Client: Which surface of this DUF29 domain-containing protein does my nanobody cover?

Target: MEELLELRQFLEQGKIHEALLLVDELEEMSLSDKINKIDSYGVILLIHLIKQKAEKRSTRSWDVSIENTVREINKINKRRKSGGFYLNQAELIDILQQGYQVALKRAALEAFEGRYEAQELAAMVDQQETLTEALKLIQQ

Starting nanobody: QVQLQESGGGLVQPGGSLRLSCAASGDIVRFRYSGWYRQSPGKQRELVATISRKGTPFHVYSVKGRFTISRENAKNAWYLQMNSLKPEDTGVYYCHAKYRFSPDSWGQGTQVTVSS

Backbone model:
Amino acid sequence: MEELLELRQFLEQGKIHEALLLVDELEEMSLSDKINKIDSYGVILLIHLIKQKAEKRSTRSWDVSIENTVREINKINKRRKSGGFYLNQAELIDILQQGYQVALKRAALEAFEGRYEAQELAAMVDQQETLTEALKLIQQ
Amino acid sequence: QVQLQESGGGLVQPGGSLRLSCAASGDIVRFRYSGWYRQSPGKQRELVATISRKGTPFHVYSVKGRFTISRENAKNAWYLQMNSLKPEDTGVYYCHAKYRFSPDSWGQGTQVTVSS
């Protein structure tokens, strides 16, 4: 694994700061499957929150989708042996922020039966409000 | 363990401003995230703002447009500029950092009181 060879080189050269940054990257790589799954569920969560806020309504189907995605995110994020969570609030919000534009584009295909482009839909929905609400739902 | 110390809290009238500072004992470029939480009496500690290692900020909706998080890597510090303060902003503000496998790091807290 090229990262392990690079780590060895940094350590042999006495570049401790660079080595520690690489260890931080390896930690993220070890969690990559969980992060990708949380990102996917996070996009689905955001799609439904965006539709709710844009249309100022909800449906039973949207409510169930929100509940299920929150449950799946928490299931993935829960540590089995030590308790607690793999990702904290700051890590979760960073993932949600990175997925927001994809969620907005997908929500625009559905909200108002696709009447509006994503940019127009964006004017109807506050991103920070939506992200704050998503984080609150995940934190229970 | 990294030590975090807040400063800049105090008593201020509604509409006033404060600037909170967090000084870290370690190299903050290693933090994946740095941020600010607050705790009002009788409530749980809540996120106020966070900034990623790459400098991407996030502010919770209740402080949008009034608070700004920033970071100075060279000084091992990050800040919360708080403008247009309201009584509901009253609470103890904690700086927060997260890196690697270590548990979350917290400061001891600084009191912010917004009242007439």

Consultant: A mostly helical, acidic one. Binder Arg30 and Arg32 pair with target Asp24 and Glu28, binder Tyr33 and Phe58 lie against target residues Ala90 to Gln97, and the framework reaches target Asp126 to Thr132. Numbering is sequential along each chain. None of these binders has been made or tested, so structures and outcomes alike are predictions.

Client: With that nanobody as the baseline, does R32Q+Y33R leave affinity intact?

Consultant: No, predicted affinity drops sharply. These CDR1 changes remove Arg32's salt bridge to target Glu28 and Tyr33's packing against target Ala90, Glu91 and Asp94. The mutant has no reliable binding pose, and this pair cannot apportion the blame.

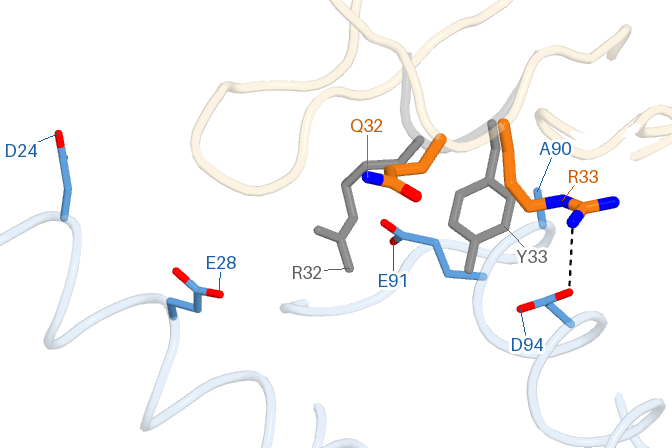
R32Q+Y33R near target Glu28, Ala90, Glu91 and Asp94, with old side chains gray, new ones orange and target residues blue. Dashes in these pictures mark polar contacts in a single prediction; the text follows the consensus of the predictions, so the two can differ.

Client: Would Y33R+F58K hurt the binder's grip?

Consultant: Yes, modelled binding weakens greatly. Besides Tyr33, it loses CDR2's Phe58, which rests against target Ile93, Gln97 and Leu131. No convincing pose remains, suggesting that positive charges cannot replace both rings, even on an acidic target.

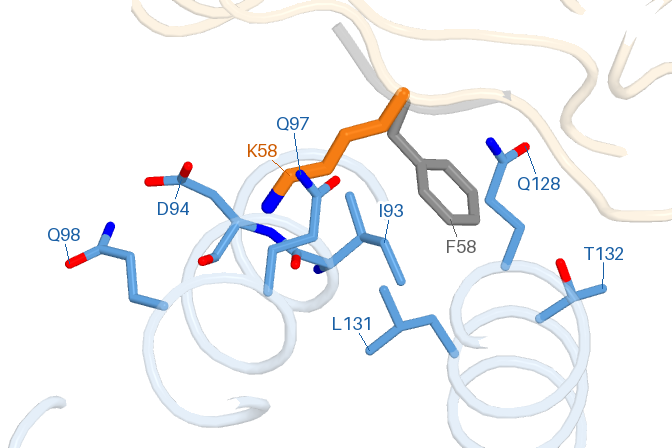
F58K overlaid on the baseline pose, near target Ile93, Gln97 and Leu131.

Client: Can I order R30K without worrying about losing binding?

Consultant: No, binding is predicted to drop. Arg30 in CDR1 forms a salt bridge with target Asp24. Lysine keeps the charge, yet the pose becomes uncertain, so arginine's reach or forked hydrogen-bonding tip may matter.

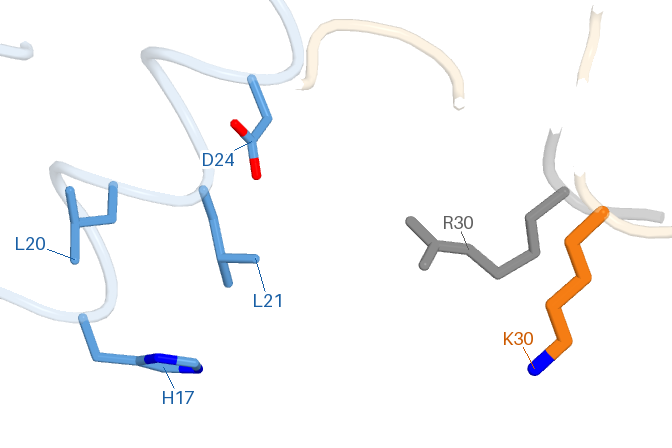
R30K near target Leu20 and Asp24.

Client: Is Y33E worse at binding than the baseline?

Consultant: Yes, far worse in the predictions, with no dependable pose. Binder Tyr33 both packs against the helix and hydrogen-bonds to target Asp94. Glutamate lacks the ring and is probably repelled by target Glu91 and Asp94.

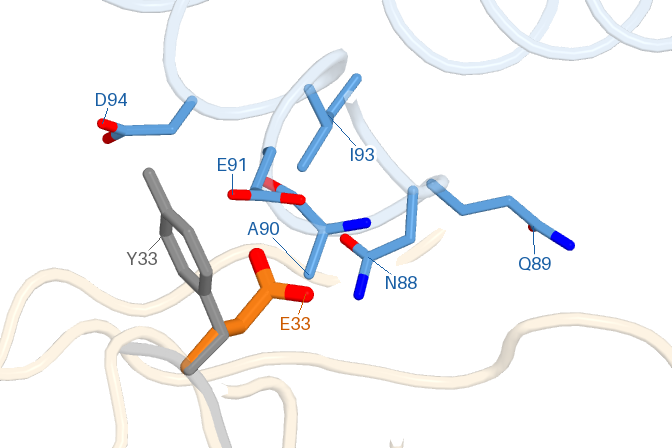
Y33E overlaid on the baseline pose, near target Ala90, Glu91 and Asp94.

Client: True or false: F58Q would outperform the baseline.

Consultant: False, it is expected to underperform badly, and its placement is unclear. Polar glutamine is presumably a poor substitute for a ring covering the hydrophobic target residues Ile93 and Leu131.

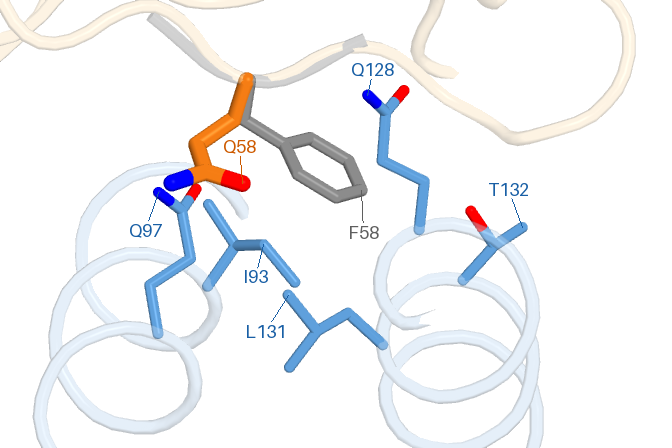
F58Q overlaid on the baseline pose, near target Ile93, Gln97 and Leu131.

Client: Does R32Y preserve affinity?

Consultant: No, computed affinity drops and the pose is unsettled. Tyrosine is bulky but neutral, so it cannot reproduce Arg32's salt bridge with target Glu28, a plausible reason for the loss.

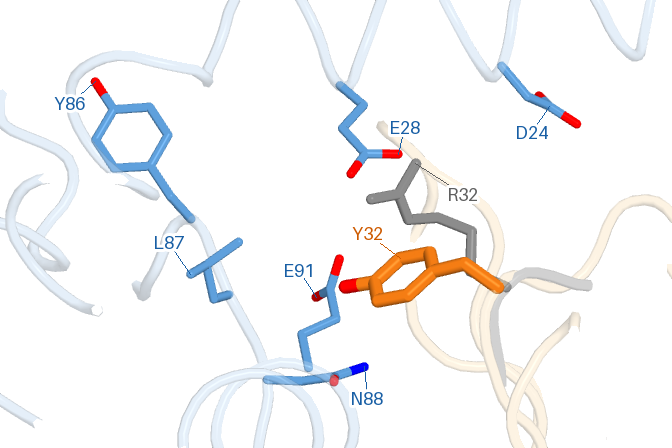
R32Y overlaid on the baseline pose, near target Glu28 and Glu91.

Client: Would F58N loosen the grip?

Consultant: Yes, predicted binding weakens severely, leaving no trustworthy pose. Asparagine is polar and shorter than glutamine, so it probably also leaves target Ile93 and Leu131 poorly covered.

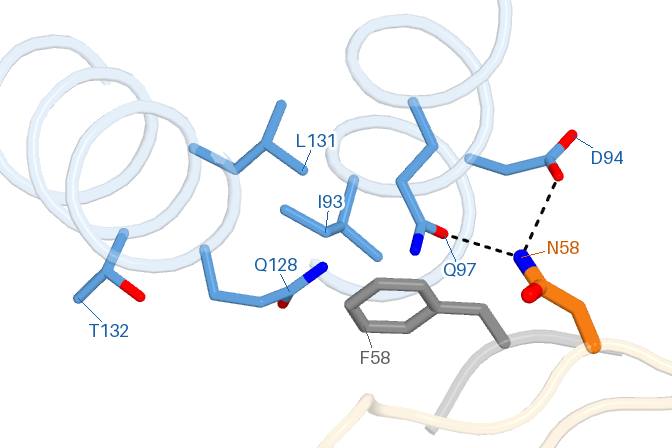
F58N near target Ile93, Gln97 and Leu131.

Client: Can I order D27L without risking binding?

Consultant: Yes, predicted binding improves, and this becomes the baseline. Asp27 in CDR1 only grazes target His17, and leucine makes no lasting contact, although binder His59 gains a backbone hydrogen bond to target Gln128. Removing negative charge may help against an acidic target, but the local contacts don't explain the gain.

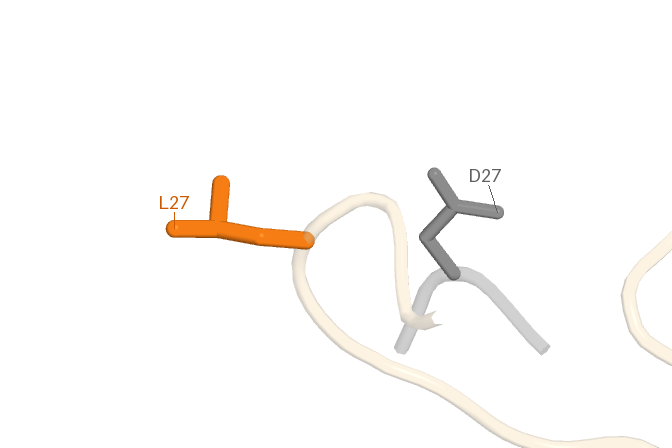
D27L, with the earlier binder overlaid on the new pose and no target residue close enough to draw.

Client: Is F101D a worse binder than this baseline?

Consultant: Yes, it is predicted to be worse. Phe101 in CDR3 leans on target Glu27, whereas aspartate just brushes target Glu28 and Leu31. Trading a ring for an acid among acids probably outweighs the framework contacts gained with target Gln89.

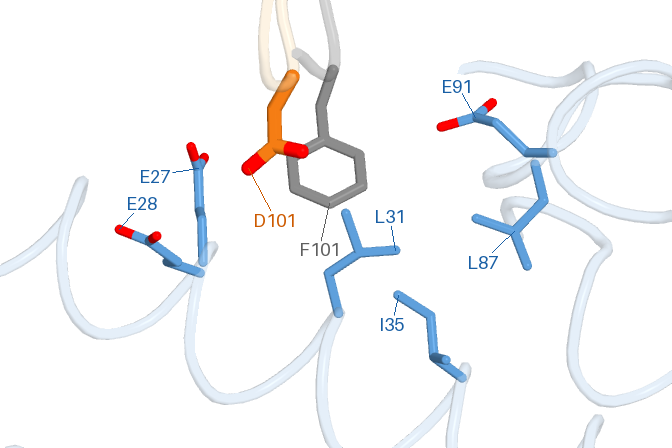
F101D near target Glu27, Glu28 and Leu31.

Client: True or false: F58L would beat the baseline.

Consultant: False, modelled binding falls far short, with no credible pose. Here binder Phe58 contacts target Ile93, Gln97, Leu131 and Thr132. Since leucine is hydrophobic too, the patch seems to need the ring's size or flat shape.

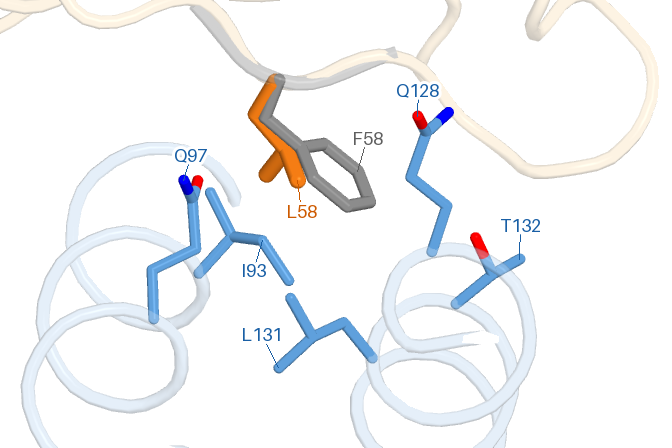
F58L overlaid on the baseline pose, near target Ile93, Gln97, Leu131 and Thr132.

Client: Does affinity survive K98S?

Consultant: Yes, predicted affinity actually rises greatly, so K98S joins the baseline. Lys98 in CDR3 lies against target Glu91, while serine hydrogen-bonds to target Asn88. Binder Arg100 gains packing with target Leu31, and binder Arg32 loses its salt bridge to target Glu28. The smaller side chain may let CDR3 settle more snugly.

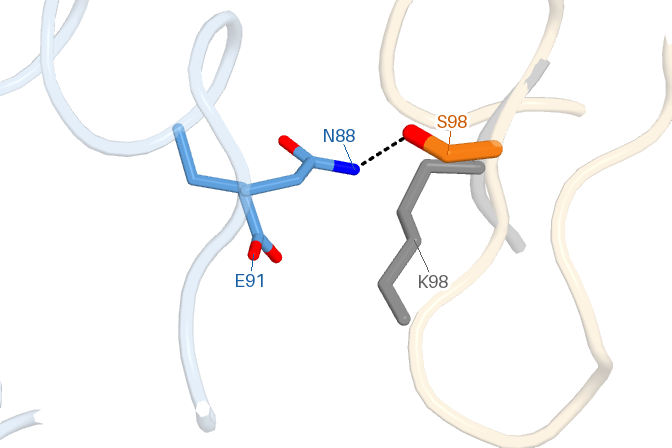
K98S near target Asn88 and Glu91.

Client: Would Y33K+F58Q hurt the grip now?

Consultant: Yes, computed binding is much weaker, and the mutant cannot be placed reliably. Both rings go, along with Tyr33's hydrogen bond to target Asp94. The revised CDR3 apparently cannot compensate.

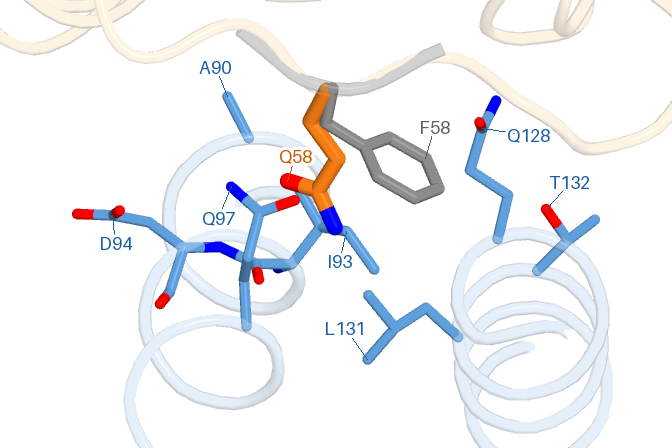
F58Q overlaid on the baseline pose, near target Ile93, Asp94, Gln97 and Leu131.

Client: Can I order R100G and keep binding?

Consultant: Yes, binding is expected to hold steady, and the baseline stays. Glycine gives up Arg100's salt bridge to target Glu28 and packing with Leu31, merely skimming Glu27. New salt bridges may compensate: binder Arg30 to target Asp24, and binder Arg32 to target Glu91.

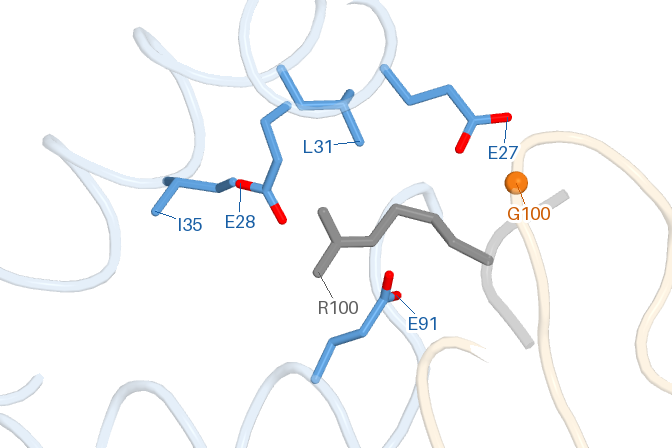
R100G near target Glu27, Glu28 and Leu31.

Client: Is S34M worse than the baseline?

Consultant: No, their predicted binding is comparable. Neither side chain at this CDR1 position keeps contact with the target, which may explain the tie. Serine stays.

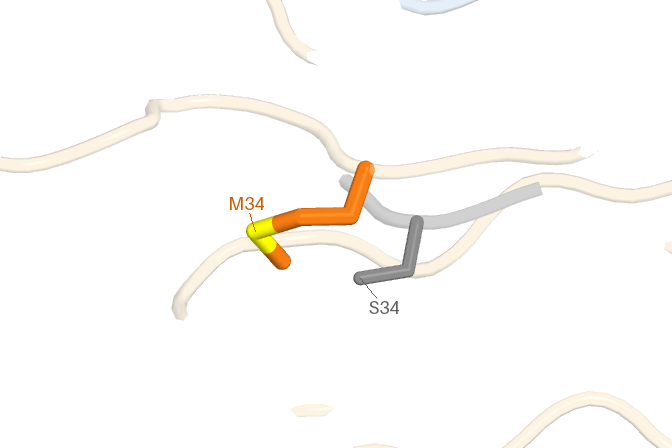
S34M, with no target residue close enough to draw.

Client: True or false: H59D+R100L would outperform the baseline.

Consultant: False, it is predicted to bind far worse. In CDR2, Asp59 keeps the backbone hydrogen bond to target Gln128 and adds another. Binder Leu100 packs against target Glu27 and Leu31 but cannot form arginine's salt bridge with Glu28. Despite contacts gained in CDR1, binder Phe101 loses target Glu28, and binder Asp104 loses its hydrogen bond to target Asn88. Since glycine is tolerated at 100, losing arginine seems insufficient explanation; the added acid, leucine's shape or both could be responsible.

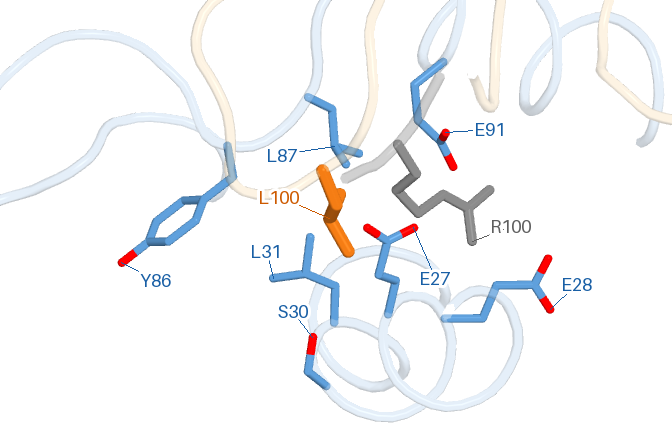
R100L near target Glu27, Glu28 and Leu31.

Client: Does S52T+D104E leave affinity intact?

Consultant: Predicted affinity actually increases, and both changes enter the baseline. In CDR2, Ser52 has no stable contact, while threonine lightly touches target Asp94. In CDR3, Glu104 packs against target Asn88 where aspartate makes a hydrogen bond, and Arg100 loses its packing with target Leu31. These shifts don't clearly explain the gain, and neither change can be credited alone.

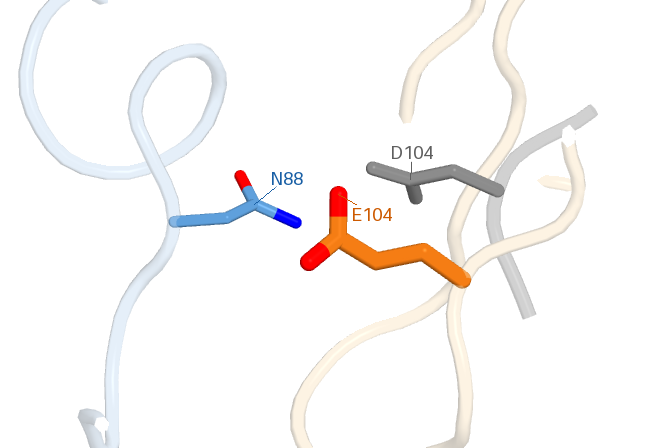
D104E near target Asn88.

Client: Would F101G weaken the binder's hold?

Consultant: No, modelled binding holds about steady, and the baseline keeps Phe101. Its ring lies against target Glu27, Glu28, Leu31 and Leu87. Glycine instead makes a backbone hydrogen bond to target Glu91, perhaps offsetting that loss, while binder Glu104 loses its packing with target Asn88. This suggests the earlier aspartate's problem is more its charge than the missing ring, though the baselines differ.

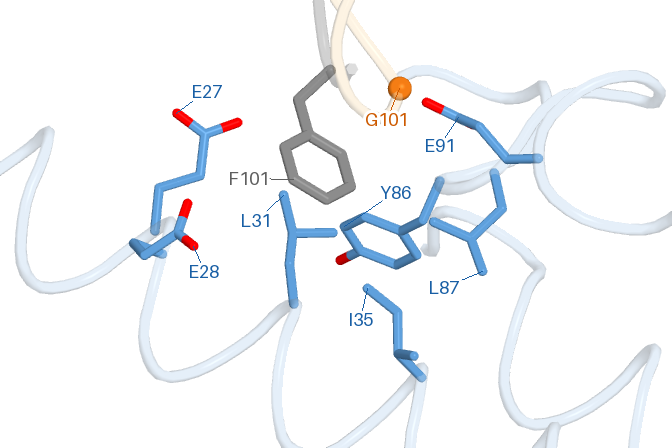
F101G near target Glu27, Glu28, Leu31, Leu87 and Glu91.

Client: Which design comes out best?

Consultant: The one carrying D27L+S52T+K98S+D104E. It is predicted to bind far better than the start, with a confidently modelled interface.

Final nanobody: QVQLQESGGGLVQPGGSLRLSCAASGLIVRFRYSGWYRQSPGKQRELVATITRKGTPFHVYSVKGRFTISRENAKNAWYLQMNSLKPEDTGVYYCHASYRFSPESWGQGTQVTVSS

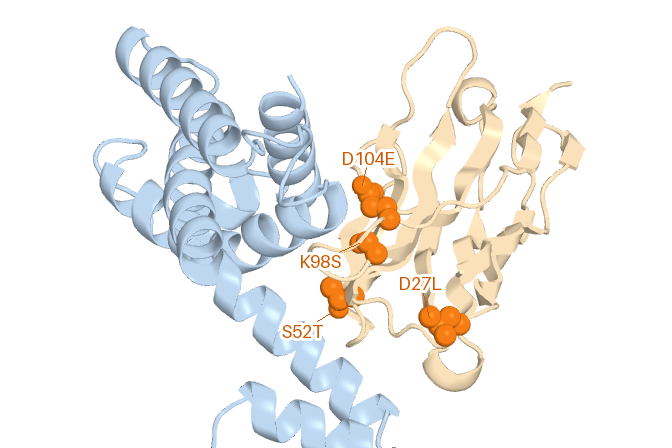
The final complex, with the target pale blue, the binder pale orange and side chains that differ from the start as orange spheres.

Client: What does this target want from a binder?

Consultant: The predictions favor aromatic anchors: binder Tyr33 against target Ala90 and Glu91, hydrogen-bonded to Asp94, and binder Phe58 over target Ile93, Gln97 and Leu131. Alongside them, the backbones of binder Pro57 and His59 hydrogen-bond to target Gln97 and Gln128. Framework Val60, Tyr61 and Lys64 cover target Asp126 to Thr132, though no mutant probes them.

In CDR3, they favor small, polar serine at 98, facing target Asn88. Leu27 and the pair Thr52 and Glu104 are also preferred in the binder, for less certain reasons. Binder Arg100 and Phe101 contact the region around target Glu28, yet each separately tolerates glycine, so a contact need not be essential.

The predictions argue against replacing either anchor, even with leucine at 58, against aspartate at 101, and against H59D+R100L. They also favor arginine over lysine at 30 and over tyrosine at 32, at least in the starting nanobody.